The binder covers a patch of the bacterial RutC family protein YjgH where a loop carrying an exposed phenylalanine lies beside a helical surface rich in alanine, glycine and methionine, with charged residues along the rim. Nothing here is tested in an assay: structures and effects on binding are all model predictions.

Target: MLDKRTPAAMPTPFAKYSHSVIVPAGTRMLFCSGQLGLGTDGVVPDDVGDQADLCFKAIGLMLADAGMDFADIVRVNAFVTDRAFMAGYMASRDRHMPSPPPASTLMIVSGFTRPEFKVEIEVIAAKRD

Starting binder, an 83-residue minibinder: MEELIEIEKRLEKLQPIITIMYAAGGNPDNEELRRQYYEVIGEDDDSEFDAESYARYYAEYGRLYERAKALRAAIAAEARRNR

This is the structural model for those sequences.
Amino acid sequence: MLDKRTPAAMPTPFAKYSHSVIVPAGTRMLFCSGQLGLGTDGVVPDDVGDQADLCFKAIGLMLADAGMDFADIVRVNAFVTDRAFMAGYMASRDRHMPSPPPASTLMIVSGFTRPEFKVEIEVIAAKRD
Amino acid sequence: MEELIEIEKRLEKLQPIITIMYAAGGNPDNEELRRQYYEVIGEDDDSEFDAESYARYYAEYGRLYERAKALRAAIAAEARRNR
Repeated sequence: MLDKRTPAAMPTPFAKYSHSVIVPAGTRMLFCSGQLGLGTDGVVPDDVGDQADLCFKAIGLMLADAGMDFADIVRVNAFVTDRAFMAGYMASRDRHMPSPPPASTLMIVSGFTRPEFKVEIEVIAAKRD
Repeated sequence: MEELIEIEKRLEKLQPIITIMYAAGGNPDNEELRRQYYEVIGEDDDSEFDAESYARYYAEYGRLYERAKALRAAIAAEARRNR
């Protein structure tokens, strides 16, 4: 079982994330490549939250392939191309993340390989079998 | 359609509030971010620059974002059926 921590001496997280996560010994770890908001129809939606939903859909498939689900996520690293996209990304993340939530990093970056991509998301997961 | 337009207007107003308060990281003593916060929310909103107000704005944004997404999906589905 992942040990998700919010130390009392630290400020309460100001979004849906834990300050840290301890992964127990004996777990399998899954490291996912970053996912971009490209639909199976080849379309990149304009809305950053819709792109993030596509990222999480792909992540869900990678988790399922490994015999895991969103509850097994240790941390989420996300990258958006504009501060204006933070809230839309966070709304999508919050629909997918378990309670208590994983660790999280969100960075503002200059861009991706195509200008229409607004967000990229990668996760690390762990599960004891 | 009119509901979606009103929701999107509200989301546009909420977006900079979320960004400013996230940047503050729960620190109400950042004078520049505090100044930007009160400028953005305007005179008709008396919400304090604090964690409680942030939680309310954050929850409101999430609810409205989900509603807007559902409305856009319904409009798209209706358009496909009525082609």

From the binder's first helix, Q15, I18 and T19 meet target A84, A87 and R83, while Y22 lies against target F14, A15, M86 and M90. The third helix presents Y54 to target F14, and Y58, Y61 and Y65 to the helical surface. Binder E66 and K69 reach the charged rim. All edits are to the binder, and each variant is built on and compared with the current lead, initially this design.

Predicted binding to the target after Y22N+R72A is reduced. The ring of Y22 spans target F14, A15, M86 and M90, whereas R72, on the third helix, only grazes target D47 and D50. The variant cannot be placed reliably. A small polar asparagine is a poor substitute in so nonpolar a site, which makes Y22N the likelier cause.

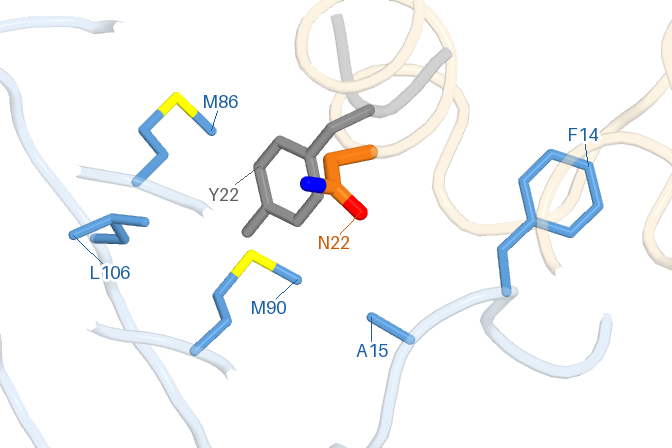
Y22N near target F14, A15, M86, M90 and L106, with the old side chain gray, the new one orange and target residues blue. Throughout, dashed lines are the polar contacts of just the one model drawn; the text counts only contacts that most of the models share.

The modelled effect of G25L+Y58H on binding is a reduction. Loop residue G25 brushes target F14, and Y58 covers target M90 and D94 while hydrogen bonding to R93 and D94. No dependable complex emerges. Histidine is shorter and more polar than tyrosine, and leucine may strain a loop built around glycine, so either could be responsible.

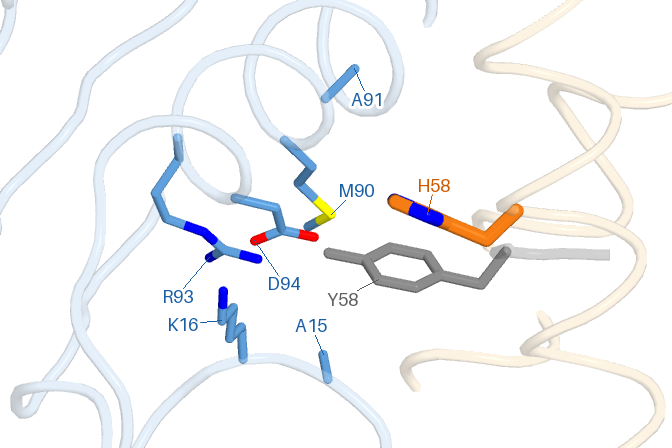
Y58H near target M90, A91, R93 and D94.

Under E66R+R72N, predicted binding is about the same, and the lead stays. The binder sits differently, however: position 66 leaves target R95 and just reaches T12, and N72 has no lasting partner. The tie therefore says little about either side chain in the original arrangement.

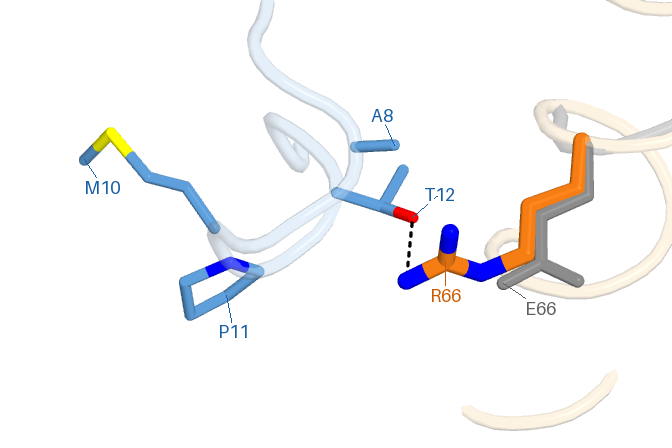
E66R near target M10, P11 and T12, with the old binder laid onto the new pose.

Computed binding after Y58M+Y61F is improved, and this variant becomes the current lead. M58 gives up the tyrosine's hydrogen bonds and lies over target M90 and A91. F61 covers target A87, G88 and A91 as before, without a hydroxyl. Plausibly this nonpolar stretch suits side chains with no polar group to bury, though the two edits share the credit. Elsewhere, binder Q15 gains a hydrogen bond to the target R83 backbone, T19 shifts to target M86, and M21 meets target F14, while Y22 loses that ring and Y54 its bond to the F14 backbone.

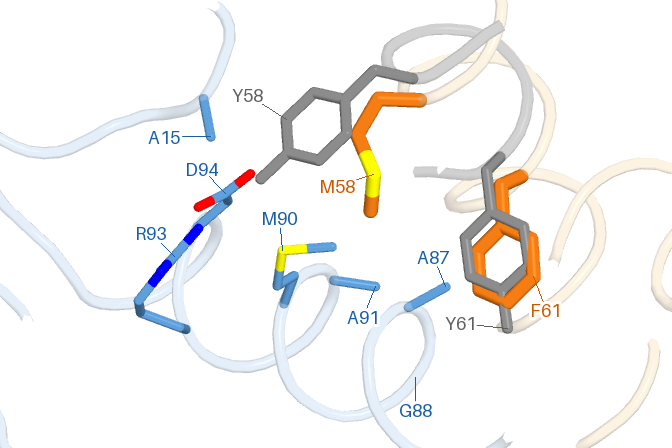
Y58M+Y61F near target A87, G88, M90, A91 and D94.

Judged against the current lead, the predicted effect of Q15M+G26F+F49K is a large reduction. Methionine cannot make the side-chain hydrogen bond from Q15 to target R83. G26F puts a ring where the binder's loop skims target P11 to F14, and F49K replaces a loop residue resting on target F14 with a charged one. With no reliable placement, these possible costs cannot be separated.

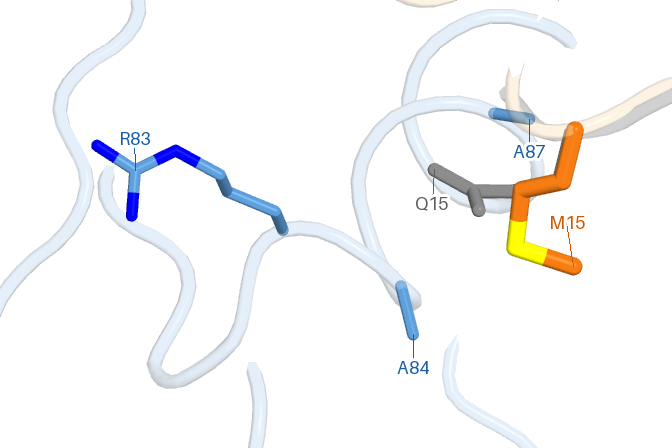
Q15M near target R83, A84 and A87.

Under M58V+F61Y, modelled binding is far worse, and no trustworthy complex forms. Valine is short, branched and less comfortable in a helix, so it may not reach target M90 and A91 as methionine does. Tyrosine also returns a hydroxyl to the ring over target A87, G88 and A91.

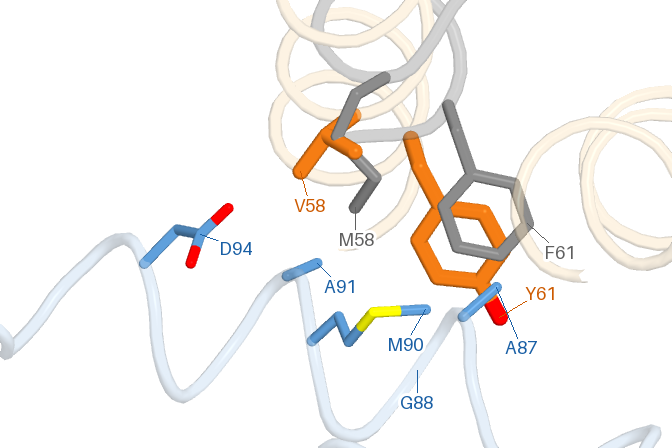
M58V+F61Y near target A87, G88, M90 and A91.

Predicted binding after G26Y+Y65F is sharply reduced. Y65 lies along target D47, G49 and G88 and hydrogen bonds to D47 and the G49 backbone, which a phenylalanine side chain cannot do. G26Y may also crowd the target loop from P11 to F14. The model finds no convincing placement to tell these apart.

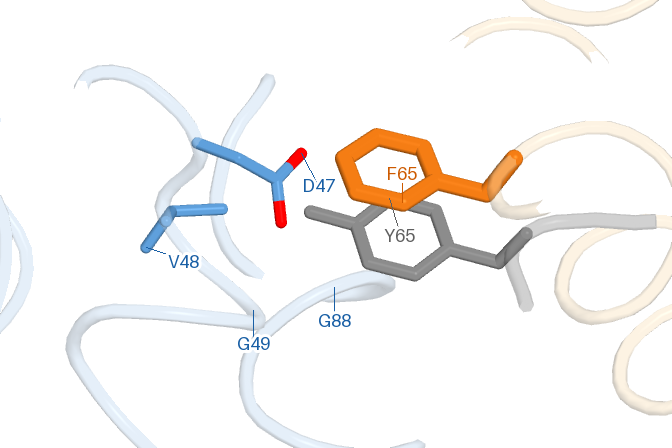
Y65F near target D47, V48, G49 and G88.

The computed effect of Y65F+E66K is a reduction. F65 still rests on target D47 and G49, but both hydrogen bonds and the G88 contact are gone. E66 forms a salt bridge with target R95 in the lead, whereas K66 brings a like charge and hardly reaches it. Losing these polar links probably outweighs any relief from removing the acid near target D53.

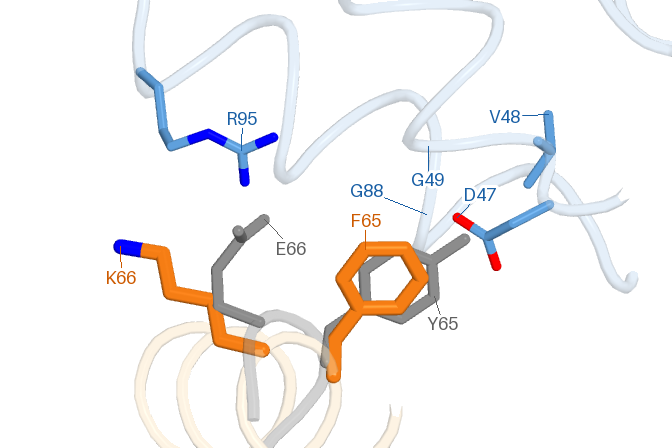
Y65F+E66K near target D47, G49, G88 and R95.

Under M58Y+F61Y+R72A, predicted binding is worse. Both tyrosines leave the target's helical surface and meet F14 in a new arrangement. A72 loses the salt bridge that R72 makes with target D47 in the lead, and binder Q15 and I18 let go of target R83 and A87. The lead's nonpolar pair seems to hold the helix in place better, although R72A may contribute.

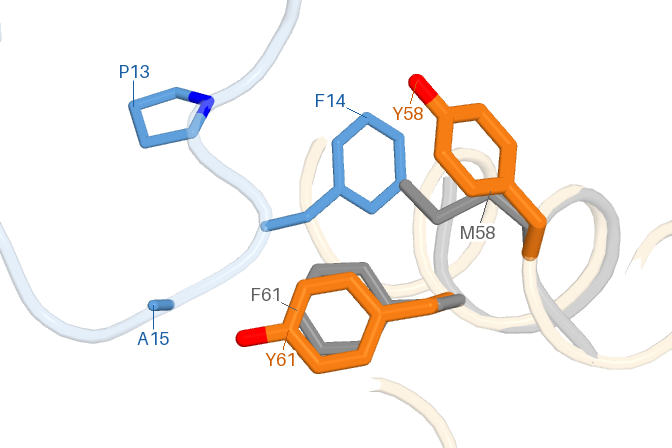
M58Y+F61Y near target P13, F14 and A15, with the old binder laid onto the new pose.

Modelled binding after I18V+M21Y+F61Y is reduced. V18 keeps target A87 and adds M90, Y21 stays on target F14, and Y61 covers the same residues as F61. Nearby, binder Y22 trades target Y17 for F14, T19 slips from target M86 to R83, and A51 loses target F14. The contacts offer no clear explanation, though burying the added hydroxyls could carry a cost.

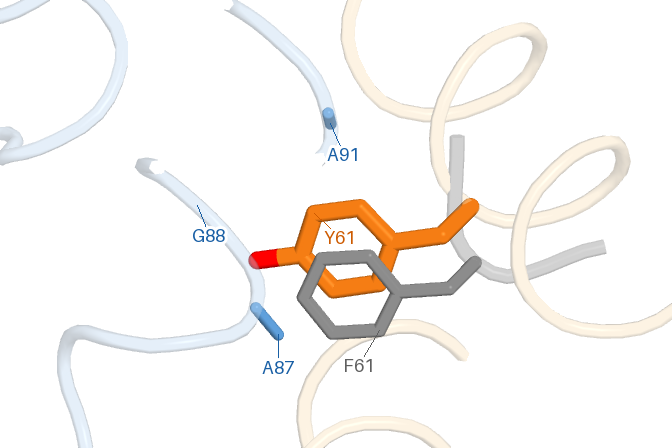
F61Y near target A87, G88 and A91.

The predicted effect of Q15N+M21F is an improvement, giving a new current lead. The shorter N15 hydrogen bonds to the backbone of target A84 instead of R83. F21 sets an aromatic ring against target F14, and binder A24 and I18 gain contacts with target F14 and M90. A snugger fit of the first helix is a reasonable reading, but neither edit is tested alone.

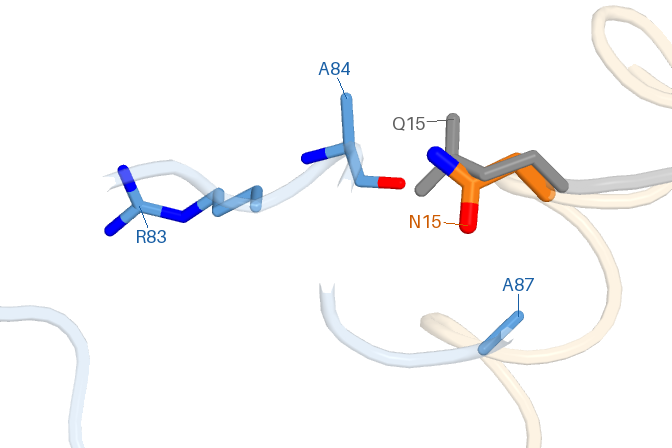
Q15N near target R83, A84 and A87.

Under F61L+E66K+R72P, computed binding is far worse, with no credible placement. Leucine lacks the flat face that F61 lays on target A87 and G88. The other edits remove salt bridges from binder E66 to target R95 and from binder R72 to target D47, and proline is likely to disrupt the third helix as well.

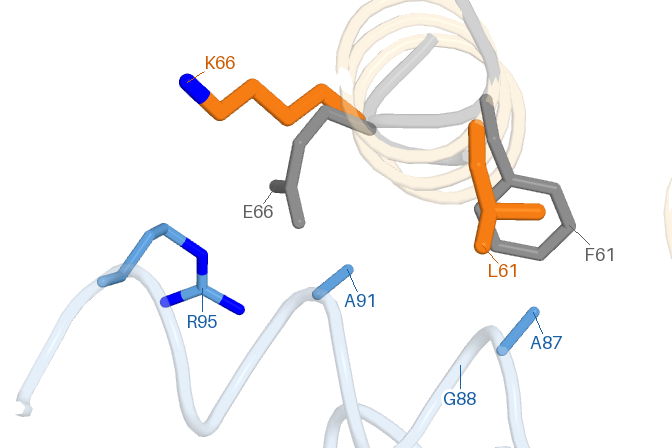
F61L+E66K near target A87, G88, A91 and R95, with the variant laid onto the earlier design's pose.

Predicted binding after E6R+N15S+T19V is improved, and all three edits pass into the current lead. Position 6, on the first helix, makes no lasting target contact before or after. S15 gives up the hydrogen bond and only skims target R83, A84 and A87. V19 keeps target M86, with a methyl replacing threonine's hydroxyl. A better nonpolar match there and less bulk at position 15 could both help, though no new contact accounts for the gain.

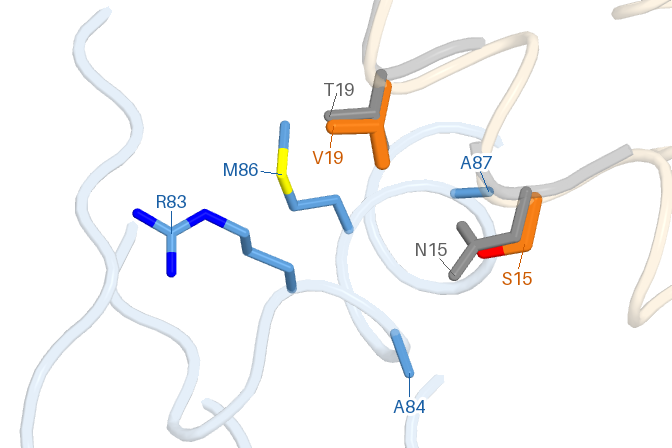
N15S+T19V near target R83, A84, M86 and A87.

The modelled effect of S15N+V40A is a reduction. N15 presses on target A84 again, without a hydrogen bond. Position 40 lies on the second helix and has no steady target partner in either form, so any effect there is probably on the binder's own fold.

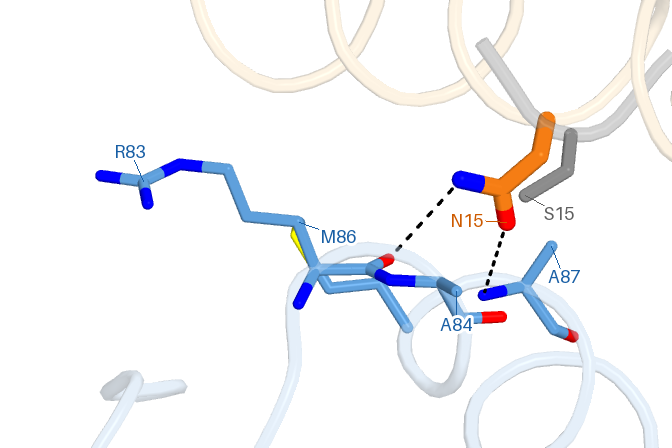
S15N near target R83, A84, M86 and A87.

Under S15N+P28V, predicted binding is worse. N15 touches target A84 and bonds to the R83 backbone, and loop residue V28 meets target F14 more fully than proline does. However, binder Y22 loses target Y17, F61 loses target A91, and K69 loses its salt bridge to target D53. Both returns to asparagine fare worse, suggesting that serine fits this lead better, though each comes with another edit.

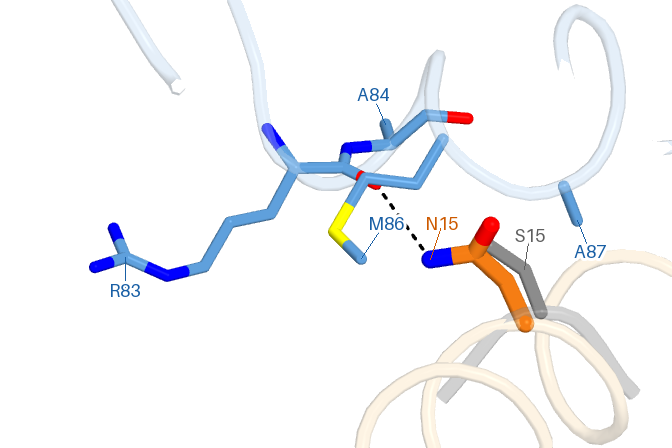
S15N beside target R83, A84, M86 and A87.

Computed binding after D50N+A51Q is essentially unchanged, so neither edit is kept. Binder loop position 50 still only grazes target F14. Q51, at the start of the third helix, keeps alanine's contact with F14 and adds a hydrogen bond to its backbone. Such a bond may merely replace one with water.

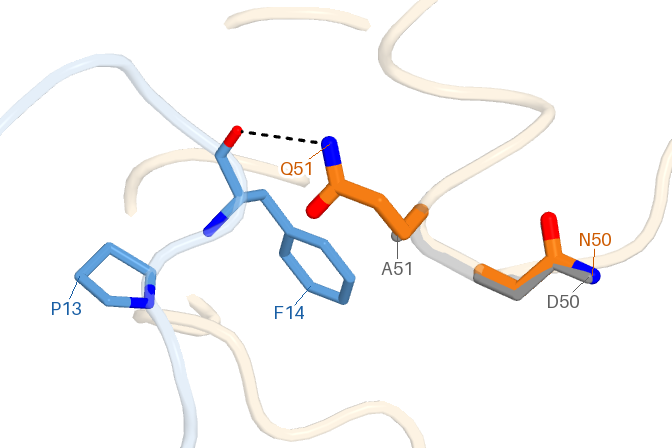
D50N+A51Q near target P13 and F14.

The predicted effect of F21Y+M58Y+F61Y is a large reduction. Y58 hydrogen bonds to target D94 and Y61 to the target G88 backbone, while binder S15 and Y65 also gain backbone bonds. Yet Y58 loses target A91, Y21 scarcely reaches target F14, binder A24 and A51 lose that ring, and Y22 loses target Y17. The added hydrogen bonds apparently cannot repay the looser nonpolar fit.

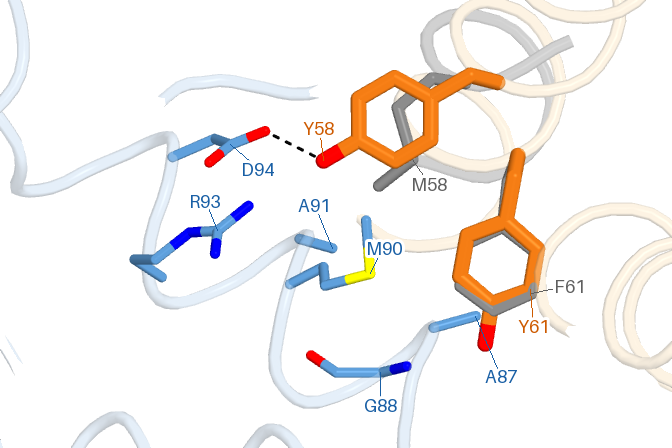
M58Y+F61Y near target A87, G88, M90, A91 and D94.

Under F21T+F61S+R72I, modelled binding is far worse, and the binder finds no reliable position. Small polar side chains replace the rings on target F14 and on target A87, G88 and A91, probably leaving both patches poorly covered. R72 only brushes target D47 in this lead, so its replacement seems the lesser change.

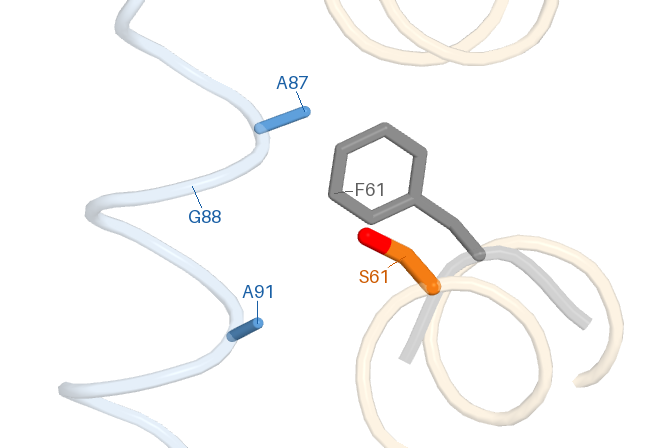
F61S near target A87, G88 and A91.

The best design overall carries E6R+Q15S+T19V+M21F+Y58M+Y61F. Its predicted binding is far better than that of the start, and its interface is modelled with confidence.

Final binder: MEELIRIEKRLEKLSPIIVIFYAAGGNPDNEELRRQYYEVIGEDDDSEFDAESYARYMAEFGRLYERAKALRAAIAAEARRNR

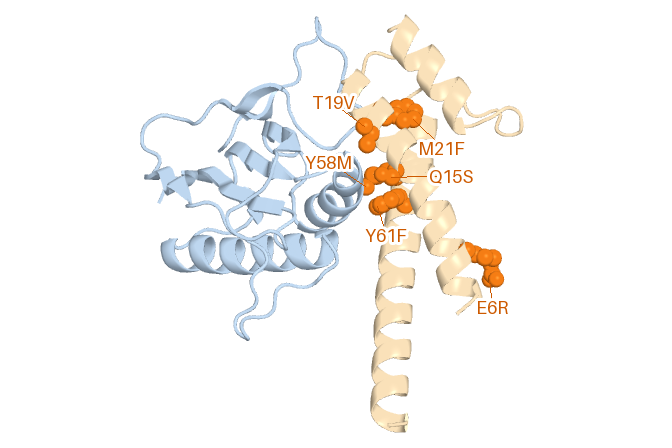
The whole final complex, with the target pale blue, the binder pale orange and side chains that differ from the start as orange spheres.

The predictions favor a nonpolar centre with polar links at the rim, with the caution that every variant combines edits. Target F14 is best surrounded by binder F21, A24, A51 and Y54. Binder position 22 suits a large aromatic residue reaching target A15, Y17, M86, M90 and L106. Along the target's helical surface, the favored side chains are isoleucine at binder position 18, valine at 19, a flexible methionine at 58 and a flat phenylalanine at 61, with a small serine at 15. At the rim, the predictions favor keeping binder Y65 and its hydroxyl for target D47 and G49, an acid at 66 for target R95, and a base at 69 for target D50 and D53.

They disfavor variants that restore tyrosine at binder 58 or 61, add a hydroxyl to the ring at 21, shrink 22, 58 or 61, place lysine at 66, or put bulky residues in place of the loop glycines at 25 and 26. On this surface, an extra hydrogen bond is not expected to make up for lost nonpolar packing.